Student: The target is ribose 5-phosphate isomerase from Bacillota, possibly a single domain of it, and the binder is a nanobody.
Target sequence: MSNYFNDKRGQYEKIINILCEYKGINREKLLEILKDKECKYLFFLLIKKYGCDDMKMIQQDFPSINTKNINSNFRKAREKILLNTKIRNMYFEAENVLEKIE
Starting nanobody sequence: QVQLAESGGGLVQPGGSLRLSCSASGGFDKIKYFGWYRQAPGKQRELVASIVQVEDYITNYADSVKGRFTISRDNVEKRVYLEMNNLKPEDTAVYYCNAQRGSTDYWGQGTQVTVSS

Co-folded model of the target and the binder:
Amino acid sequence: MSNYFNDKRGQYEKIINILCEYKGINREKLLEILKDKECKYLFFLLIKKYGCDDMKMIQQDFPSINTKNINSNFRKAREKILLNTKIRNMYFEAENVLEKIE
Amino acid sequence: QVQLAESGGGLVQPGGSLRLSCSASGGFDKIKYFGWYRQAPGKQRELVASIVQVEDYITNYADSVKGRFTISRDNVEKRVYLEMNNLKPEDTAVYYCNAQRGSTDYWGQGTQVTVSS
Repeated sequence: MSNYFNDKRGQYEKIINILCEYKGINREKLLEILKDKECKYLFFLLIKKYGCDDMKMIQQDFPSINTKNINSNFRKAREKILLNTKIRNMYFEAENVLEKIE
Repeated sequence: QVQLAESGGGLVQPGGSLRLSCSASGGFDKIKYFGWYRQAPGKQRELVASIVQVEDYITNYADSVKGRFTISRDNVEKRVYLEMNNLKPEDTAVYYCNAQRGSTDYWGQGTQVTVSS
């Protein structure tokens, strides 16, 4: 059976791949995810939703992220999903894809 | 397909209270976003309150109703409520339930709320 931490790493990678696809970038350019305000908010919503917010794992890709960044951006992103139909649609679409990926 | 039905509207004096209810046929448990909107004659429809499931349920309110209105979701009764307290004449409008399942919006037919002395 799969290792719990390997499952979370796998889920994190699926999240990264979805966001890269939304941006039309490959994974080498993943830092651009946090430059796009909508993708940034989506990233923080998804990592919290799926429990993929381990700091050591995230810092391998985004060294400047810390617990304060995660909590602050998650709070802002929750506000956006309540008020912004575009961000809400993107979140629900990503959630659906993530739950269908094998 | 989702069909929404509102109830609980009516005529009330200023300072009074009403509780609106919204039920959904066709998969209440699959709906993660509900909103209450209102539209007064000659005005644009505006968001009053919303509730969305992300990790937990989170809510938002228009500034004009903060502290007076409360949105809630009851998964046992399969209803969404708007508790409206300390009602004012400017709250007079048709109130609509809105739900989003996936990327599809659904709207009820509306219920009239009239606040008049």
Residues are numbered sequentially along each chain, and every structure and outcome we discuss is a computer prediction, not a laboratory measurement. The first mutant is G102R, in CDR3. A residue with no side chain becomes long and positively charged. What does that do?

Tutor: It is expected to be a weaker binder, so the starting design remains the best design so far. Gly102 only grazes the target's Phe92, so there is little to lose at the position itself. With Arg102, though, the model finds no placement it can trust, and the new contacts can't be read. One possible reason is that a long charged chain is hard to accommodate in this version of the loop.

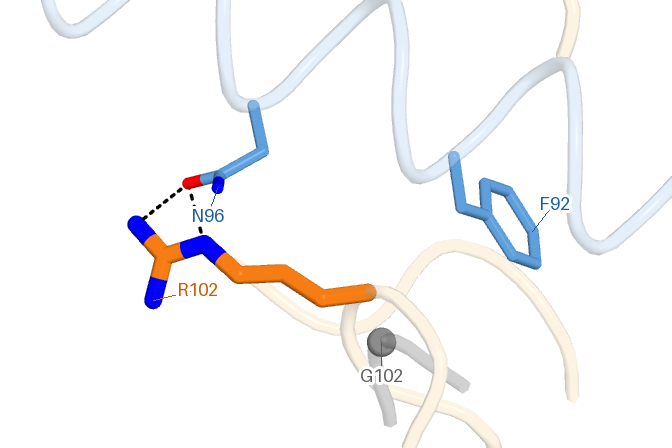
G102R in close-up, with the old side chain in gray, the new one in orange and the target's Phe92 and Asn96 in blue. Each close-up shows one of several predicted models, with close polar atoms joined by dashes; the discussion ignores those that don't recur across predictions.

Student: Next is D105Q, also in CDR3 and also made from the starting design. A negative charge is swapped for a neutral amide. How does this mutant fare?

Tutor: It is predicted to bind better, and Gln105 is carried forward. Asp105 has no steady contact with the target, while Gln105 lightly touches the target's Thr85 and Arg88. Elsewhere, the nanobody's Val52 gains packing on Ile81, but its Asp56 loses a salt bridge with Arg78. Those shifts are mixed, and a negative charge near Arg88 might have seemed the better choice, so the contacts don't really explain the gain.

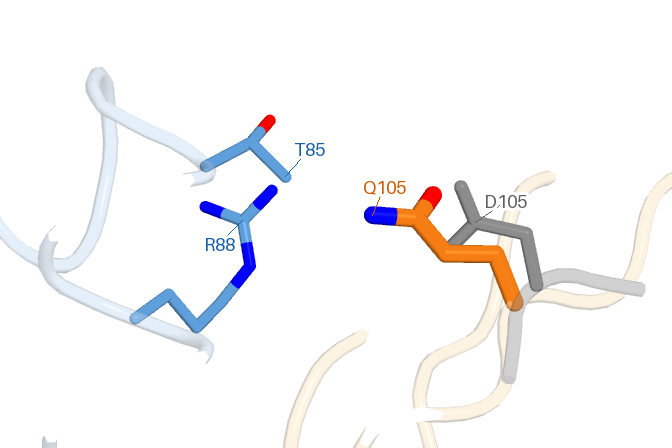
D105Q in close-up, with the target's Thr85 and Arg88.

Student: With Gln105 in place, I58M comes next. Position 58 is in CDR2, and one hydrophobic side chain replaces another. What changes?

Tutor: Predicted binding is essentially unchanged, so Ile58 stays. Ile58 packs on the target's Arg78 and Leu82. Met58 keeps Arg78 but loses Leu82, and neighboring Val52 gives up its packing on Ile81. Since Met is also hydrophobic and of similar size, it probably offers much the same greasy surface, which may be why those small losses cost so little.

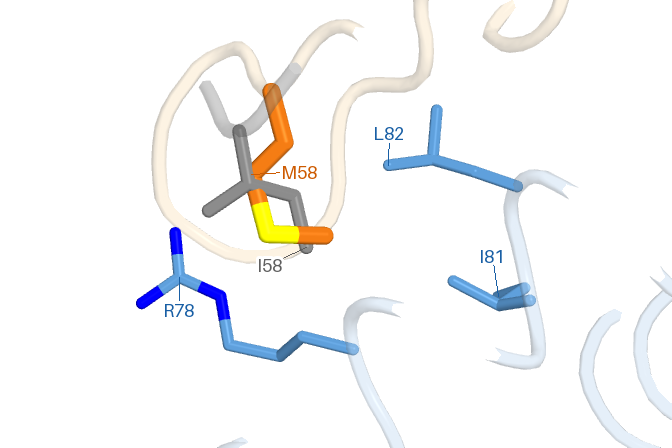
I58M in close-up, with the target's Arg78, Ile81 and Leu82.

Student: The next mutant carries two CDR3 mutations, G102R and S103T. Arg102 is back, this time beside Thr103 and with Gln105 already present. Does the combination matter?

Tutor: This double mutant is a better predicted binder, and both mutations are kept. Gly102 and Ser103 have only glancing contacts, with Phe92 and Asn89 respectively. Now Arg102 packs on the target's Asn96, although it sits near Lys100, which has the same charge. Thr103 packs on Asn89 and Glu93. Val54 in CDR2 also gains Lys49, while Val52 loses Ile81. The extra side-chain surface in CDR3 probably helps. We can't divide the credit, however: G102R did poorly alone, but that mutant lacked both Thr103 and Gln105.

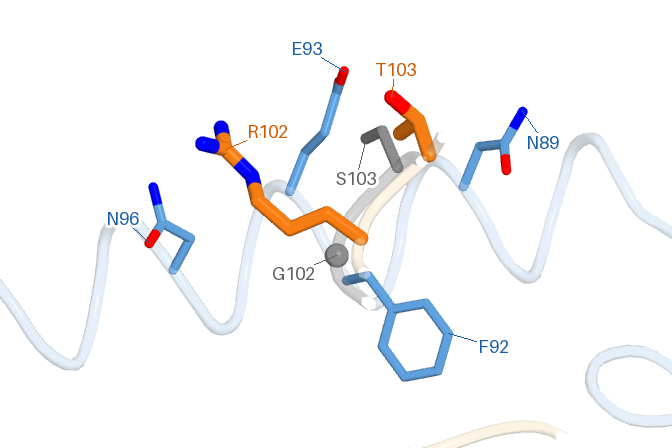
G102R and S103T in close-up, with the target's Asn89, Phe92, Glu93 and Asn96.

Student: From that new best design, the next mutant combines I58L in CDR2 with Q105H in CDR3. Both swaps look modest. What is the prediction?

Tutor: This one is expected to be a weaker binder, and neither mutation is kept. Oddly, the mutated positions look the same as before: Leu58 still packs on the target's Arg78 and Leu82, and His105 still grazes Thr85 and Arg88. The losses are elsewhere, where Lys32 no longer packs on Glu95 and Val54 no longer packs on Lys49. The contacts don't say which mutation is responsible.

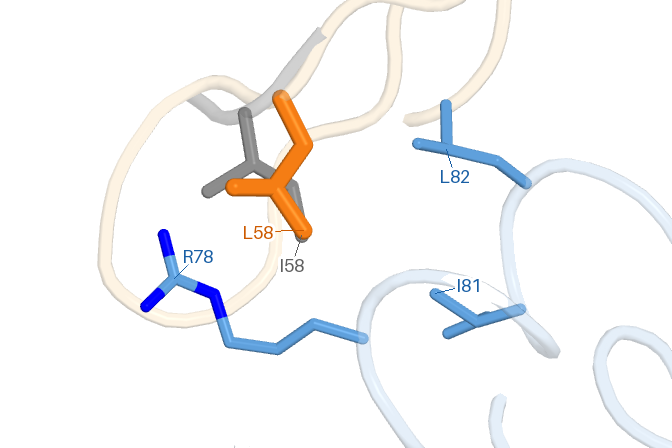
I58L in close-up, with the target's Arg78, Ile81 and Leu82.

Student: Now two larger CDR3 changes arrive together, Q100W and T103Y. Both put aromatic rings where smaller polar side chains were. How does the target take them?

Tutor: The pair is predicted to bind far worse, so Gln100 and Thr103 stay. Gln100 hydrogen-bonds to the target's Arg88 and Asn89 and packs on Arg88 and Phe92, while Thr103 packs on Asn89 and Glu93. With both rings present, the model has no dependable position for either one. Their bulk may not fit, and Trp100 can't replace all of the amide's polar interactions, but the two effects can't be separated here.

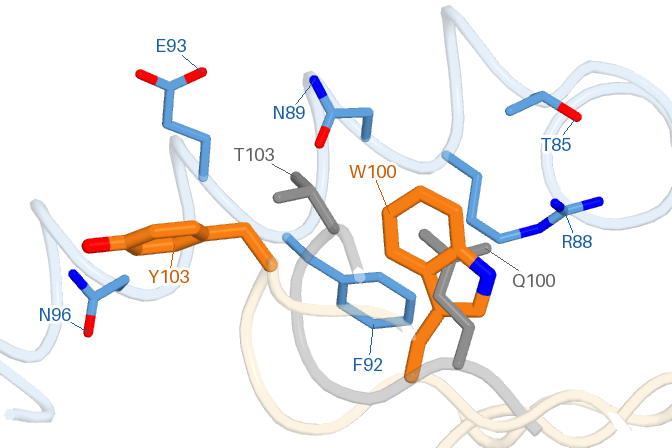
Q100W and T103Y in close-up, with the target's Thr85, Arg88, Asn89, Phe92, Glu93 and Asn96.

Student: The next mutant places a negative charge in two loops at once: Y33E in CDR1 and I58E in CDR2. There are arginines and lysines nearby on the target. Do they welcome it?

Tutor: Apparently not: predicted binding is greatly reduced, and the best design so far is unchanged. Tyr33 packs on the target's Arg88 and Phe92, and Ile58 on Arg78 and Leu82. Neither glutamate settles into a reliable pose. Basic neighbors might suggest an attraction, but both positions also face hydrophobic residues, which a charged side chain suits badly. Which glutamate does more harm is unknown.

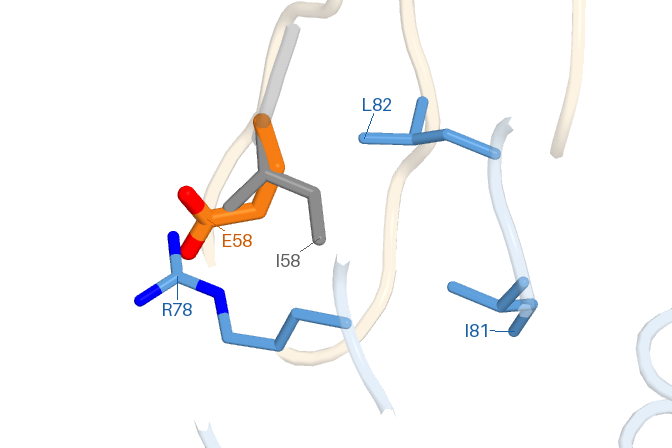
I58E in close-up, laid onto the earlier design's pose, with the target's Arg78, Ile81 and Leu82.

Student: Then comes a mutant that changes position 33 alone, Y33T. The ring goes, and a small side chain with a hydroxyl remains. What follows?

Tutor: This mutation is predicted to diminish binding severely, so Tyr33 stays. Tyr33 covers the target's Arg88 and Phe92, and Thr33 has no trustworthy placement against them. The likely reason is that Thr is too small to replace the ring's surface. Here position 33 is tested by itself, so the loss belongs to this mutation.

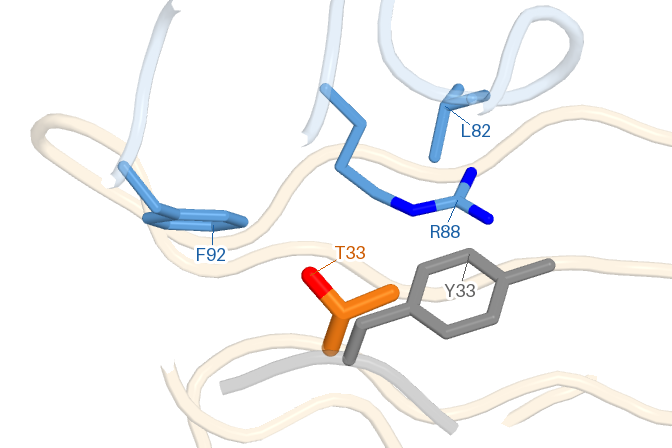
Y33T in close-up, with the target's Leu82, Arg88 and Phe92.

Student: Y33Q is next. Gln is longer than Thr, but still polar and without a ring. Is length enough?

Tutor: It isn't, because this mutant too is expected to be a much weaker binder. Gln33 does reach the target's Arg88, but it no longer packs on Phe92. Contacts farther away disappear as well: Lys32 with Glu95, Val54 with Lys49, and Arg102 with Asn96. A polar amide is probably a poor partner for the aromatic Phe92, and the best design so far keeps its Tyr.

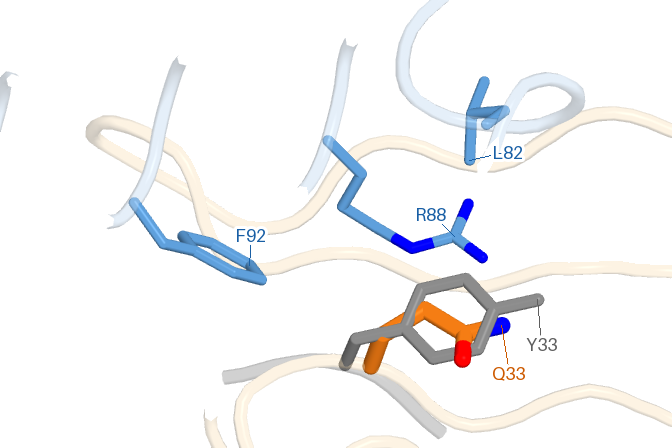
Y33Q in close-up, with the target's Leu82, Arg88 and Phe92.

Student: Back in CDR3, Q100A trims the glutamine to a methyl group. What does the prediction say?

Tutor: Predicted binding is reduced by a large margin, and Gln100 remains. Gln100 both hydrogen-bonds to the target's Arg88 and Asn89 and packs on Arg88 and Phe92. Ala's side chain can form no hydrogen bonds and has little surface to pack with, and the model gives it no confident position. This single mutation supports the idea that Gln100 itself matters.

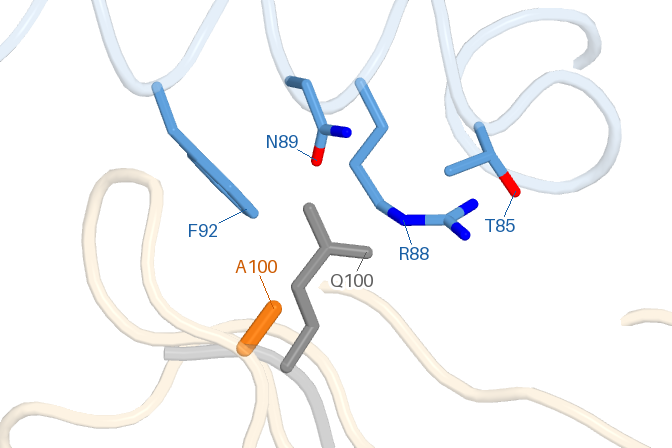
Q100A in close-up, with the target's Thr85, Arg88, Asn89 and Phe92.

Student: Position 58 in CDR2 comes up again with I58W. A medium-sized aliphatic side chain becomes the largest aromatic one. What happens around it?

Tutor: This mutant is expected to be a far stronger binder, and it becomes the best design so far. Where Ile58 packs on the target's Arg78 and Leu82, Trp58 packs on Leu45, Lys48, Arg78 and Ile81. Its neighbors shift too. Glu55 now packs on Lys48 and Lys49, whose charges are opposite to its own, and Val52 regains Ile81, though Val54 loses it. The simplest inference is that Trp's broad surface covers more of this mixed patch of greasy residues and long basic chains.

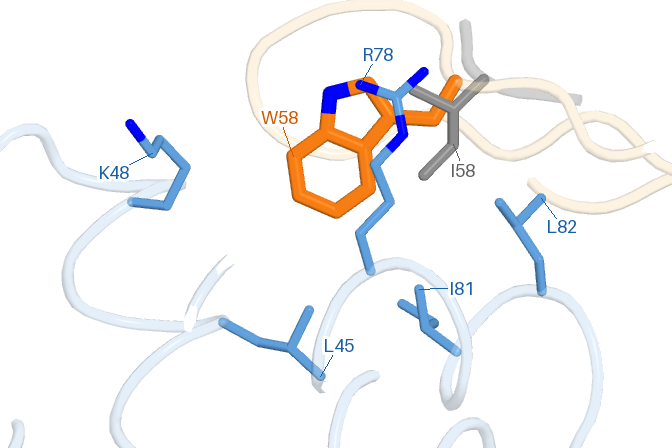
I58W in close-up, with the target's Leu45, Lys48, Arg78, Ile81 and Leu82.

Student: With Trp58 now in place, Y33D returns to CDR1. Asp is short and negatively charged, and the target's Arg88 is close by. Does that pairing help?

Tutor: No, the mutant is a far poorer predicted binder, and Tyr33 is retained. Tyr33's packing on Arg88 and Phe92 is not replaced by anything the model can place with confidence. Any attraction between Asp33 and Arg88 evidently doesn't make up for the missing ring, and a charge is a poor match for Phe92.

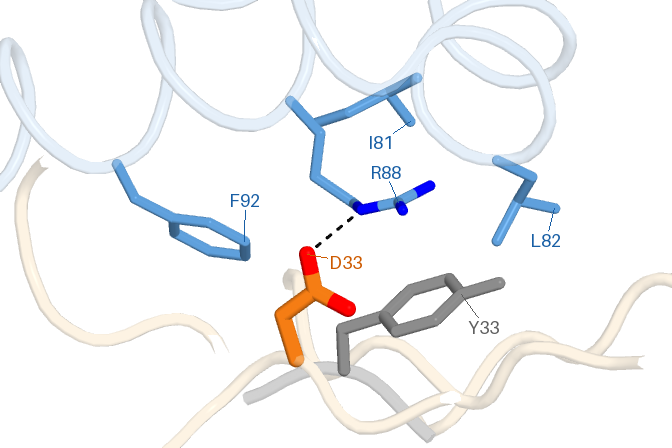
Y33D in close-up, with the target's Ile81, Leu82, Arg88 and Phe92.

Student: I51V, in CDR2, is a much gentler change, removing one carbon from a hydrophobic side chain. Does it register?

Tutor: Hardly: predicted binding is about the same, and Ile51 is kept. Both Ile51 and Val51 just brush the target's Leu82. Since the two side chains are so alike and the contact is so slight, little change is to be expected.

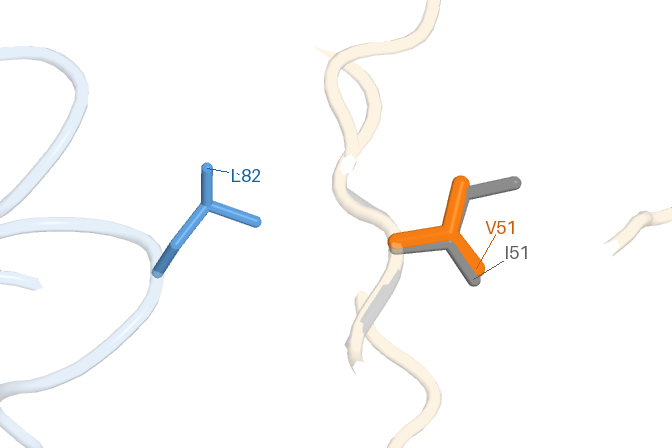
I51V in close-up, with the target's Leu82.

Student: Y33I keeps position 33 hydrophobic but removes the aromatic ring. Is greasiness what this spot needs?

Tutor: Not by itself, since this mutant is predicted to bind far worse. Ile33 still packs on the target's Arg88 and Phe92, and even adds Leu82. Yet Lys32 loses Glu95, Ser50 loses its hydrogen bond to the backbone of Leu82, and Asn60 loses Leu83. The aromatic ring seems to offer something an aliphatic chain can't, perhaps by keeping the surrounding contacts in order. Tyr33 stays.

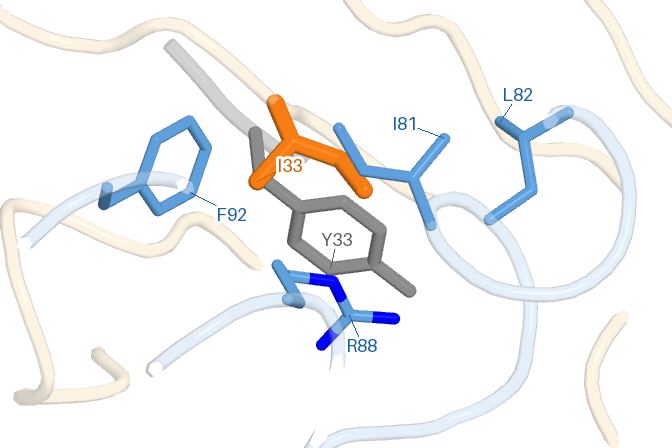
Y33I in close-up, with the target's Ile81, Leu82, Arg88 and Phe92.

Student: W58S replaces the large CDR2 ring with a small polar side chain. How much does the best design so far depend on that ring?

Tutor: Noticeably, because the mutant is expected to be a weaker binder. Trp58 packs on the target's Leu45, Lys48, Arg78 and Ile81, but Ser58 keeps only Arg78. Glu55 also loses both lysines. Val54 picks up Leu45 and Phe74, which evidently isn't enough. Ser is probably too small to cover the patch, so Trp58 stays.

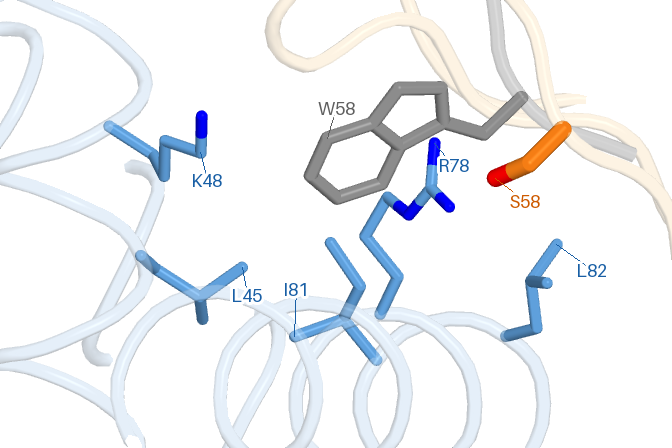
W58S in close-up, with the target's Leu45, Lys48, Arg78, Ile81 and Leu82.

Student: The next mutant pairs E55D in CDR2 with T103N in CDR3. The first keeps the charge on a shorter chain, and the second swaps a hydroxyl for an amide. What is the result?

Tutor: The pair is a poorer predicted binder, and neither mutation is adopted. Glu55 packs on the target's Lys48 and Lys49, while the shorter Asp55 only skims Lys49. Asn103 does well on paper: it keeps Asn89 and Glu93 and adds a hydrogen bond to Glu93. Trp58 trades Lys48 for Phe74, and Lys32 is no longer crowded by the like-charged Lys49. Asp55's shorter reach is a plausible cause, but with two mutations together it remains unproven.

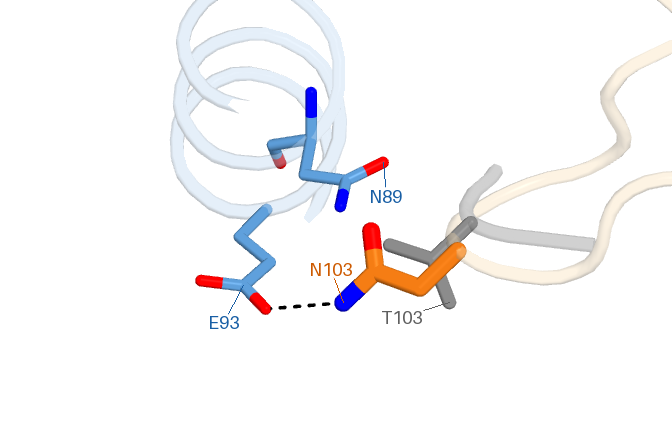
T103N in close-up, with the target's Asn89 and Glu93.

Student: V52Y puts a large aromatic side chain in the middle of CDR2. The target's Ile81, Leu82 and Phe92 are all near it. Does the added surface pay off?

Tutor: Quite the reverse: predicted binding is far worse, and Val52 stays. Val52 packs on all three of those residues, while Tyr52 keeps Ile81 and Phe92 but loses Leu82. Some contacts are gained: Tyr33 hydrogen-bonds to the backbone of Leu82, Leu47 packs on Leu83, and Trp58 packs on Phe74. But Tyr33 and Lys32 both lose Phe92, and Lys32 also loses Glu95. The larger side chain probably crowds its neighbors out of place.

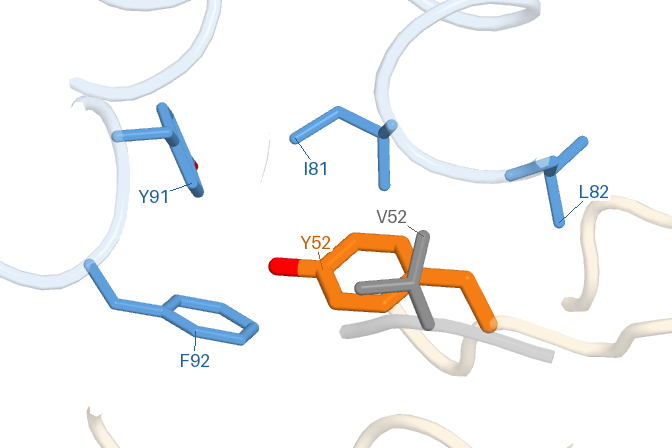
V52Y in close-up, with the target's Ile81, Leu82, Tyr91 and Phe92.

Student: Which design is the overall best, then, and how does it compare with the start?

Tutor: It is the I58W mutant, which also carries G102R, S103T and D105Q. It is predicted to bind far better than the starting design, and the model is confident in its interface.
Final nanobody sequence: QVQLAESGGGLVQPGGSLRLSCSASGGFDKIKYFGWYRQAPGKQRELVASIVQVEDYWTNYADSVKGRFTISRDNVEKRVYLEMNNLKPEDTAVYYCNAQRRTTQYWGQGTQVTVSS

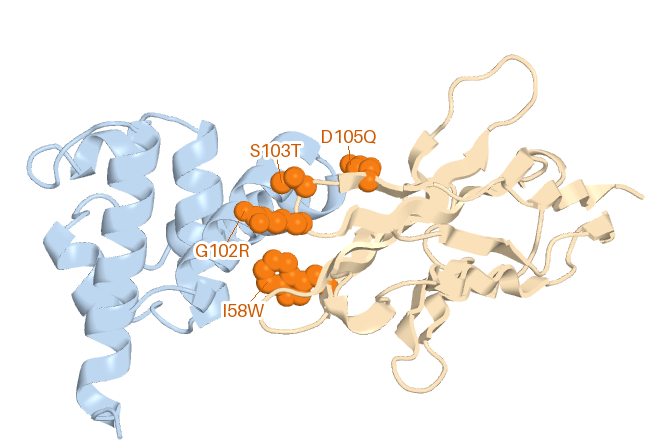
The whole final complex, with the target in pale blue, the nanobody in pale orange and the side chains changed from the start, at positions 58, 102, 103 and 105, as orange spheres.

Student: What does this target want from a binder?

Tutor: The predictions favor an aromatic Tyr at position 33, against the target's Arg88 and Phe92. Thr, Gln, Asp and Ile each do far worse there alone, as does Glu alongside I58E. They favor Gln100, which combines hydrogen bonds to Arg88 and Asn89 with packing. Ala fails there, and so does Trp, though only alongside T103Y.

At position 58, they favor a broad aromatic side chain over Leu45, Lys48, Arg78 and Ile81. Trp is far ahead of Ile, Met merely matches Ile, and Ser falls short of Trp. Next to it, compact Val52 suits Ile81, Leu82 and Phe92, whereas Tyr is too disruptive. Glu55 looks well matched to Lys48 and Lys49, and shortening it is a doubtful move.

In CDR3, Arg102 and Thr103 are favored together, with Gln105 already present, near Asn89, Glu93 and Asn96. Their separate contributions remain unclear, and so does the reason Gln105 beats Asp. What the predictions warn against most is losing the ring at 33, trimming Gln100, or adding bulk at 52. Nearby basic residues are also no reason by themselves to put an acid at 33, because the same spot must satisfy Phe92.